Engineer: The target is 6-carboxy-5,6,7,8-tetrahydropterin synthase from the PVC group: MKISKEFDWEMAHRLLDHESGCRNMHGHSYRMELEIEGEPDESGMIVDFDQVSKILRPLIAELDHSFLCDERDAVLIAFLREQDMKHKVVPFRTTVENLCTYFAGHLQTALAPISNVQGFSMRIYETARNSAVVDVKLREE

The starting nanobody is: DVQLQASGGGSVQAGGSLRLSCVASQNIFRNSVSGWYRQVPGSQRERVALIVGGFTNYAGSVEGRFTISRDNAKNSIYLQMNNLKPEDSAVYYCRAFTDDDYWGQGTQVTVSS

A model of the two together, with the target as the first chain:
Amino acid sequence: MKISKEFDWEMAHRLLDHESGCRNMHGHSYRMELEIEGEPDESGMIVDFDQVSKILRPLIAELDHSFLCDERDAVLIAFLREQDMKHKVVPFRTTVENLCTYFAGHLQTALAPISNVQGFSMRIYETARNSAVVDVKLREE
Amino acid sequence: DVQLQASGGGSVQAGGSLRLSCVASQNIFRNSVSGWYRQVPGSQRERVALIVGGFTNYAGSVEGRFTISRDNAKNSIYLQMNNLKPEDSAVYYCRAFTDDDYWGQGTQVTVSS
């Protein structure tokens, strides 16, 4: 059985070594589609939607109306600090693929103790038509 | 090599409104951190409002009174300034930041009590 939940946020970033013109500042309306697979427990739930929200919303709040900065982008980070603008520094290029992997890793860690959860699929859209997806299995078969 | 031209300044009484415009010689506002700064003689330039991607950022002293916007088709950003106060009097500069840092020449705003 599968359950689903959606999240969204506004975020800006840039890619330092991208040759196609993506090295300039970009802003996107990000949307996450999450599907969690498992078996309902004695309460009739795979997992409580509020529990999923408690895992992901703090991470999203750090990114919402914020800049996501590759740690190598010293110029951008210095600018944002001087301007007292909200930002988060990460050790990876800020592609939608890496962002999806980042969120999926946090969710995987949080859901691993929940024995009736089998896995999840996480899709993040950076535009209406462009997305990355990560599928995670939590249980061996 | 990119030129920014600020305009729309002037004199107004307290409680009044002004709209500042900044036109770029090239299409740079779409892909930059862009906005408005102001400077009173003897002080450092201070951030007023910035726009980037899909969101805006305001200094606390102007929030709710000033609105920044961008028109990519006209290579322009704007600052709508409502309910002006004497402490808003300054030279206003537009800026576009990417790998390079571009500034306009400034436009004077004077608010009389």

Analyst: None of these binders has been made or tested, so all structures and binding effects are predictions.

Engineer: Numbering each chain sequentially, do the binder mutations S32T and F55L improve affinity?

Analyst: No, predicted affinity drops. They add a methyl group in CDR1 and remove an aromatic ring in CDR2. Neither the starting design nor the mutant docks convincingly, so contacts cannot explain the drop. The starting design remains the parent.

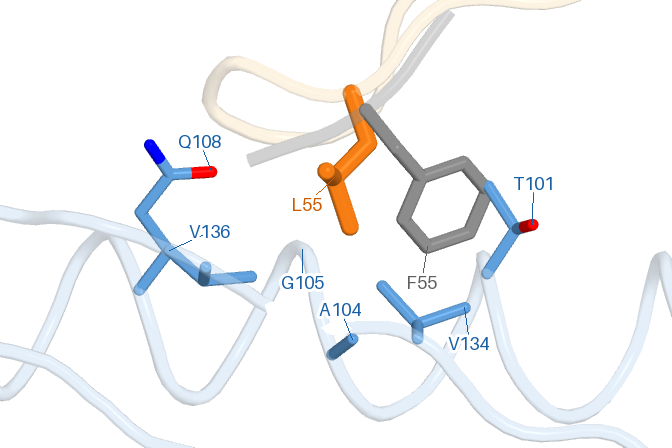
F55L near target Thr101, Gln108 and Val134, with the old binder laid onto the new pose, the old side chain gray, the new one orange and target residues blue. The close-ups each come from a single predicted structure, whose polar contacts are dashed; some don't hold up in repeat predictions, and the text doesn't count them.

Engineer: Is the mutant with V33I, G54A and D99N predicted to bind more strongly?

Analyst: Yes, it is predicted to, and it becomes the parent. A credible pose emerges, with Ile33 in CDR1 against the target's hydrophobic Met25, Phe67 and Phe79. Ala54 in CDR2 grazes target Glu10, Gly27 and Ser29, and Asn99 in CDR3 hydrogen-bonds to target Arg14. Isoleucine's extra carbon may fill the hydrophobic patch better, but this mutant cannot separate the three effects.

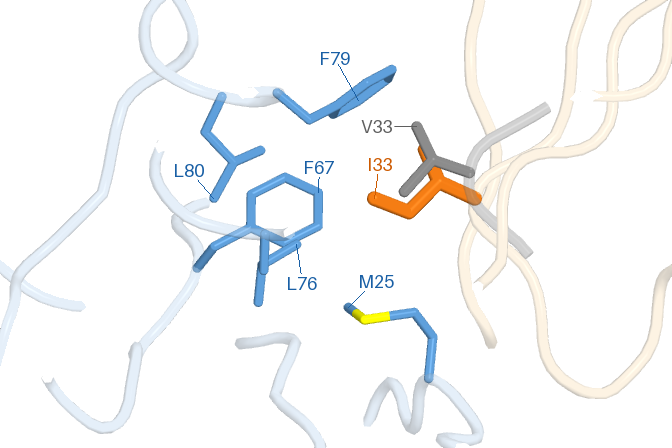
V33I beside target Met25, Phe67, Leu76, Phe79 and Leu80.

Engineer: Is binding worse or better with R95H?

Analyst: Far worse, by prediction. The parent's Arg95, in CDR3, lies against Phe79 on a target helix, while the mutant has no reliable pose. Histidine may be too short and rigid to replace arginine's long chain there. Arg95 stays.

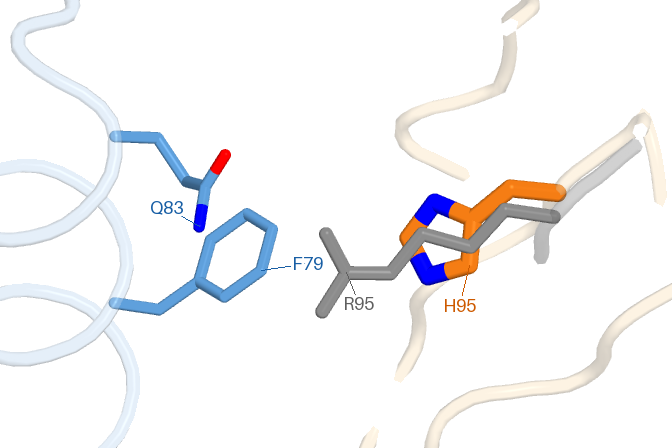
R95H beside target Phe79 and Gln83.

Engineer: Is binding enhanced by F55M with F97W?

Analyst: Yes, modelled binding is enhanced, and both carry forward. The binder's Phe55 contacts target His65 and Phe67, and flexible Met55 also reaches Glu10 and Met11. In CDR3, Phe97 meets only target Phe79, whereas the larger Trp97 adds Val75 and Leu76. Either gain in packing could be responsible. Elsewhere, binder Arg47 now meets target Met85, binder Val52 meets target His26, and binder Ala54 makes a backbone-to-backbone hydrogen bond with target Gly27.

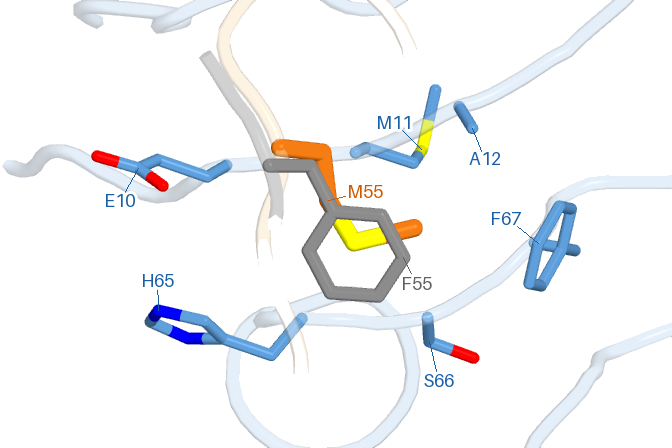
F55M among target Glu10, Met11, His65 and Phe67.

Engineer: Explain what I33M and R95P do to binding.

Analyst: They are predicted to impair it severely, so the parent stands. Its Ile33 sits on the hydrophobic patch, and its Arg95 rests on target Phe79 while hydrogen-bonding to Gln83. The mutant cannot be placed with confidence. Proline cannot donate that bond and may distort the base of CDR3, though methionine could share the blame.

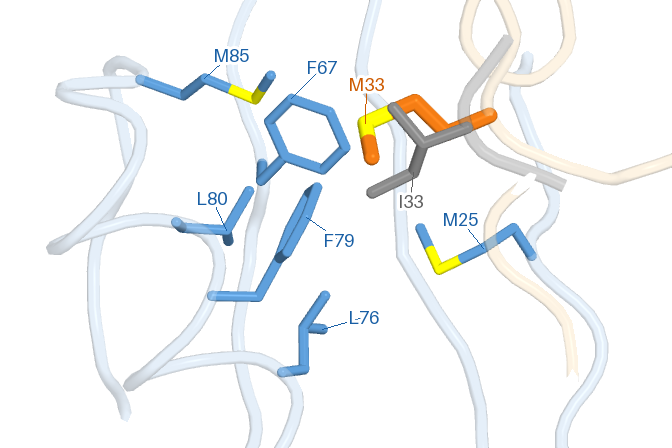
I33M laid onto the parent's pose, near target Met25, Phe67, Phe79 and Met85.

Engineer: Tell me whether N99S improves affinity.

Analyst: No, computed affinity drops, and Asn99 stays. Both side chains hydrogen-bond to target Arg14, so the local contact doesn't explain it. The differences appear in CDR2: Met55 gains target Ser66, but Val52 loses target His26, and Ala54 loses target His28 and its backbone bond to Gly27. The binder may be sitting a little differently.

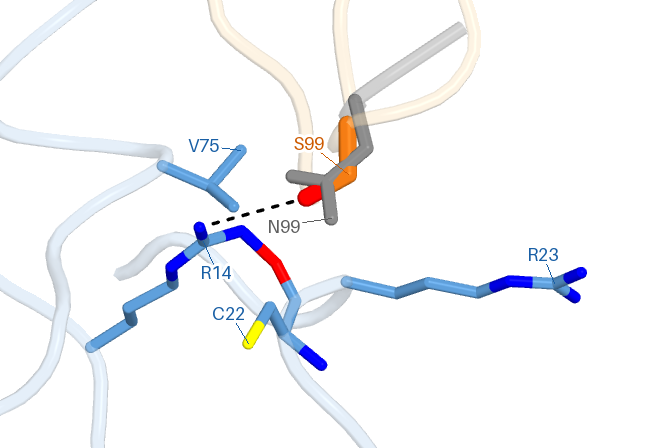
N99S near target Arg14, Cys22, Arg23 and Val75.

Engineer: Is the L50I mutant predicted to bind more strongly?

Analyst: Yes, stronger binding is predicted, making it the parent. Leu50 in CDR2 touches target Met85, and Ile50 touches Phe67 as well. Branching closer to the backbone seems to fit this hydrophobic surface better. Hydrogen bonds also appear from binder Arg47 to the backbone of target Asp84, and from binder Asn57 and the Thr56 backbone to target His65.

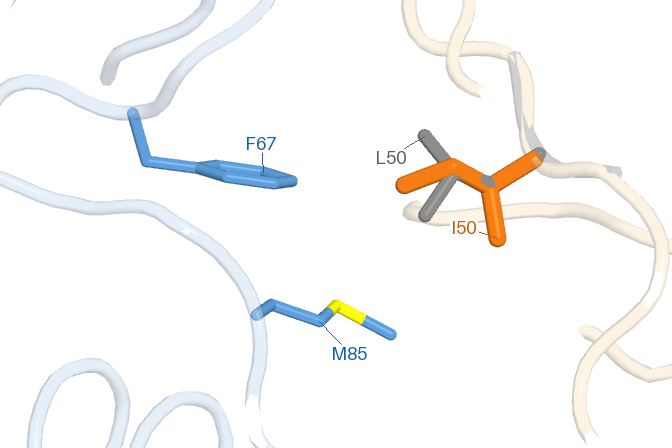
L50I beside target Phe67 and Met85.

Engineer: Is binding worse or better with R30E and N57Q?

Analyst: Better in the predictions, and both are kept. Position 30 in CDR1 only brushes target Met25 with either charge. In CDR2, Asn57 hydrogen-bonds to the target backbone at His65, and the longer Gln57 also reaches Lys86. Binder Ile33 gains target Met85, and binder Asn99 gains target Arg23. Glutamine's reach is a plausible cause, but the charge reversal may contribute.

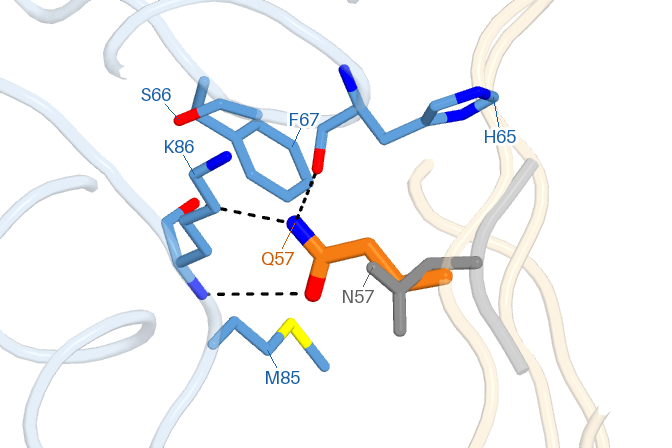
N57Q near target His65, Phe67, Met85 and Lys86.

Engineer: Is binding enhanced by T56I?

Analyst: No, predicted binding is essentially unaltered, so the parent keeps Thr56. This CDR2 residue bonds to target His65 through its backbone, while Ile56 only skims that histidine. The side chain probably contributes little in either case.

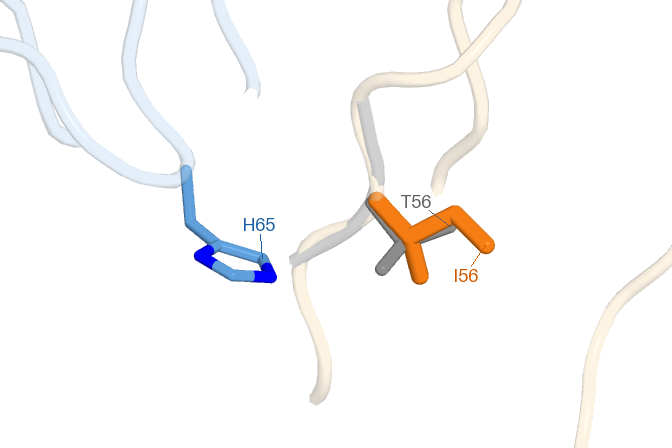
T56I beside target His65.

Engineer: Explain what I50L, G53L and T98P do to binding.

Analyst: They greatly impair modelled binding and are dropped. In the parent, Ile50 contacts target Phe67 and Met85, Gly53 in CDR2 grazes target Gly27, and Thr98 in CDR3 grazes target Arg23. The mutant has no dependable pose. I50L undoes an earlier gain, Leu53 may crowd a tight turn, and Pro98 may bend CDR3, but their shares are unknown.

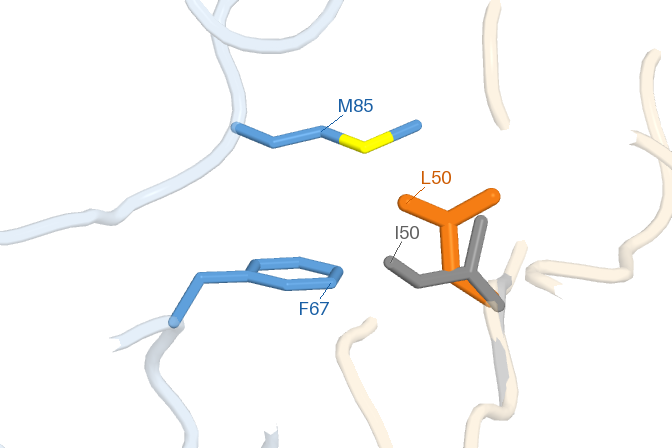
I50L laid onto the parent's pose, beside target Phe67 and Met85.

Engineer: Does I33V improve affinity?

Analyst: No, expected affinity drops, so Ile33 stays. Valine touches the same target residues, Met25, Phe67, Phe79 and Met85, but with one carbon fewer it may fill the space less snugly. CDR3 also lets go of target Arg23, losing both the Asn99 contact and a salt bridge from Asp100. This reversion isolates a predicted benefit of isoleucine.

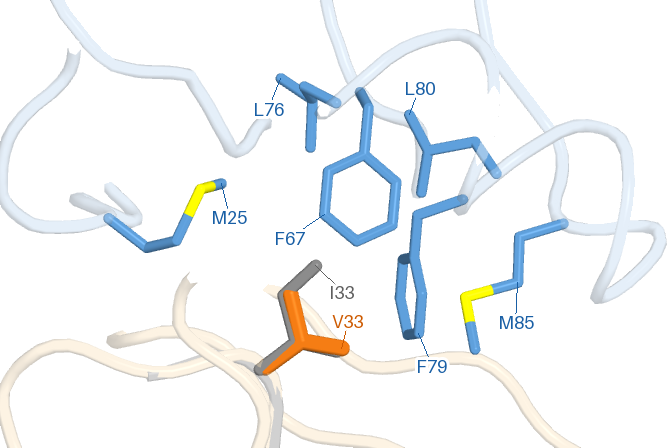
I33V among target Met25, Phe67, Phe79 and Met85.

Engineer: Is the mutant with N31Q, M55I and T56F predicted to bind more strongly?

Analyst: No, it is predicted to bind far more weakly, and the parent is retained. There, Asn31 in CDR1 rests against target Asn24 and shares a backbone hydrogen bond with target Met25. Binder Met55 spans two target strands, Glu10 to Ala12 and His65 to Phe67, and the Thr56 backbone bonds to that same histidine. The mutant finds no convincing pose. Isoleucine may lack methionine's reach, or either of the other, enlarged side chains may crowd its loop.

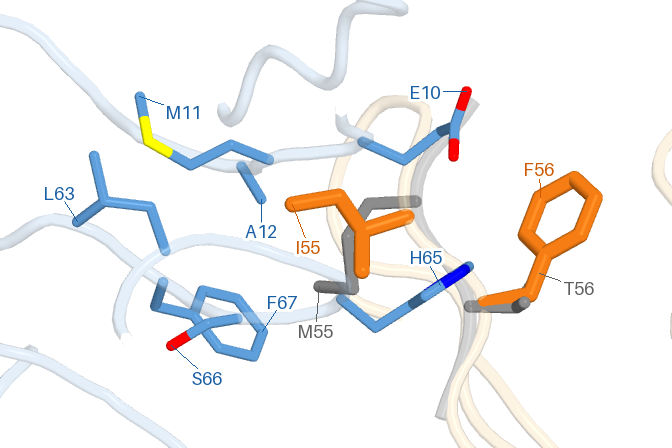
M55I and T56F laid onto the parent's pose, near target Glu10, Met11, His65 and Phe67.

Engineer: Is binding worse or better with I33V, M55F and Q57N?

Analyst: Much worse, as computed, so none is kept. Binder Val33 loses target Met85, and Asn57 merely brushes target His65, without glutamine's hydrogen bonds. Binder Phe55 touches the same residues as Met55, so the contacts don't reveal its part. Binder Ala54 also loses target His28, and the salt bridge to target Arg23 disappears. Several modest losses may be adding up.

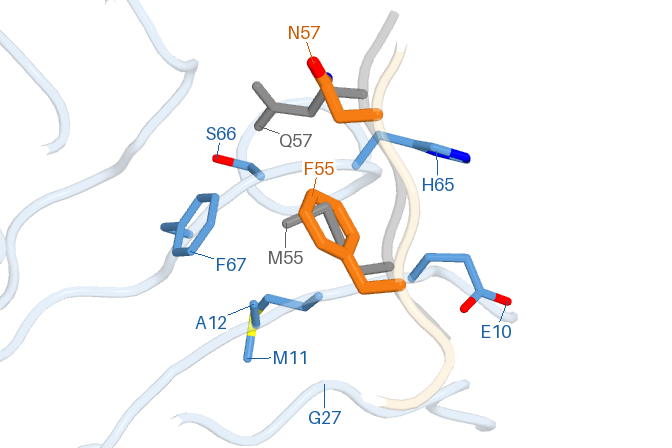
M55F and Q57N near target Glu10, Met11, His65 and Phe67.

Engineer: Is binding enhanced by A54K with M55N?

Analyst: No, modelled binding is diminished, and the parent stands. Its Ala54 tucks against target His28 and Ser29 while bonding to the Gly27 backbone, and its Met55 lies across the two strands. The mutant docks differently, with neither Lys54 nor Asn55 in lasting contact with the target. Lysine may be too bulky for that close approach, and asparagine too short and polar to replace methionine's packing.

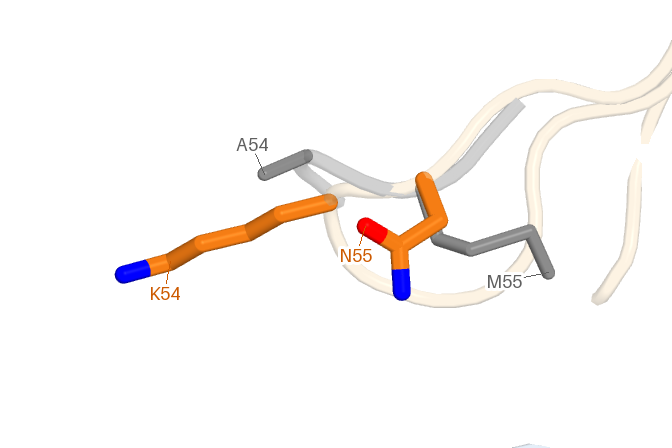
M55N and A54K, with the old binder laid onto the new pose and no target residue close enough to be drawn.

Engineer: Explain what S32K and M55T do to binding.

Analyst: They are expected to impair it greatly, and both are discarded. The binder shifts to another part of the target. Its Ser32 skims target Met25 in the parent, whereas Lys32 skims target Gly105, Gln108 and Thr109. Binder Thr55 trades methionine's broad packing for a hydrogen bond to target Asn98. Losing that hydrophobic anchor could explain the shift, though the long, charged lysine may also disturb CDR1.

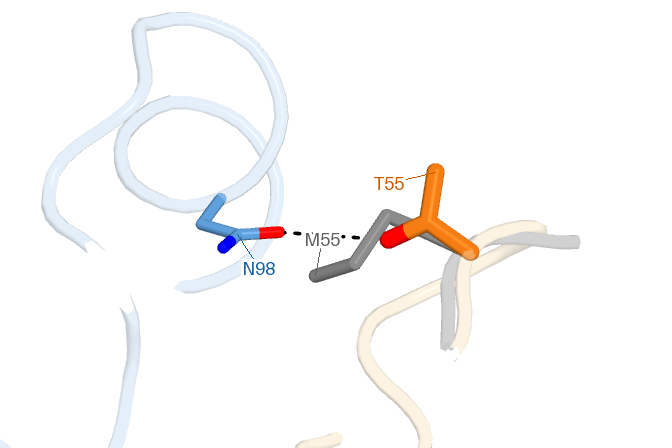
M55T beside target Asn98, with the old binder laid onto the new pose.

Engineer: Tell me whether I33E and G53A improve affinity.

Analyst: No, predicted affinity drops sharply, so the parent is unchanged. Its Ile33 nestles among target Met25, Phe67, Phe79 and Met85, and its Gly53 just reaches target Gly27, while the mutant has no trustworthy pose. Burying a negative charge in that greasy patch is probably costly, although alanine may also strain CDR2.

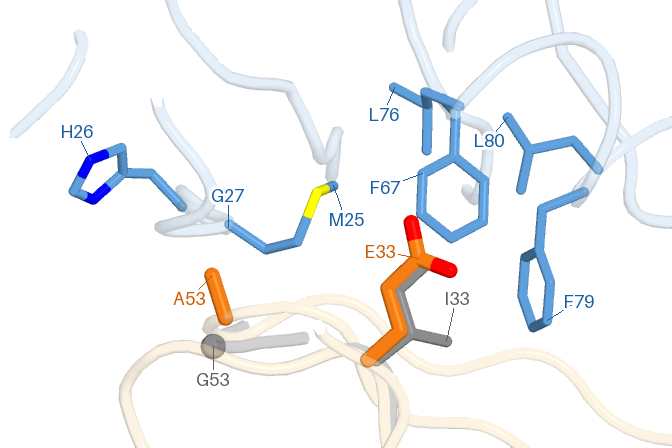
I33E and G53A laid onto the parent's pose, near target Met25, Gly27, Phe67 and Phe79.

Engineer: Which design is best overall?

Analyst: The last parent, which is predicted to bind far better than the start and has a confidently modelled interface. It carries R30E, V33I, L50I, G54A, F55M, N57Q, F97W and D99N: DVQLQASGGGSVQAGGSLRLSCVASQNIFENSISGWYRQVPGSQRERVAIIVGAMTQYAGSVEGRFTISRDNAKNSIYLQMNNLKPEDSAVYYCRAWTNDDYWGQGTQVTVSS

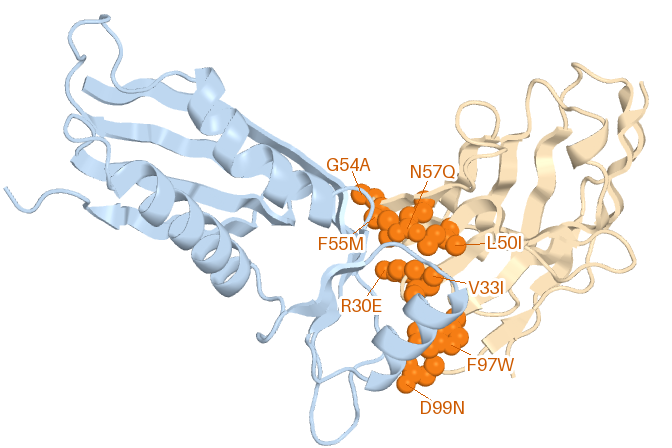
The whole final complex, with the target pale blue, the binder pale orange and the side chains that differ from the start as orange spheres.

Engineer: What does this target want from a binder?

Analyst: The predictions favor closely fitted hydrophobic side chains over target Met25, Phe67, Phe79 and Met85. Single mutations support isoleucine at binder positions 33 and 50, and the long Arg95, which lies on target Phe79 and bonds to Gln83. Combined mutations suggest a flexible methionine at 55 across the target strands and a broad tryptophan at 97 against the helix.

Around that core, they favor a small residue at binder position 54, whose backbone bonds to target Gly27, and polar side chains of suitable reach: Gln57 for the target backbone at His65 and Lys86, Asn99 for target Arg14, and Asp100 for target Arg23. Binder position 56 accepts threonine or isoleucine.

They disfavor valine at 33, histidine at 95 and serine at 99. A charge at 33, short polar residues at 55, added bulk at 53 or 54, and prolines in CDR3 also look worth avoiding, though each appears only alongside other mutations.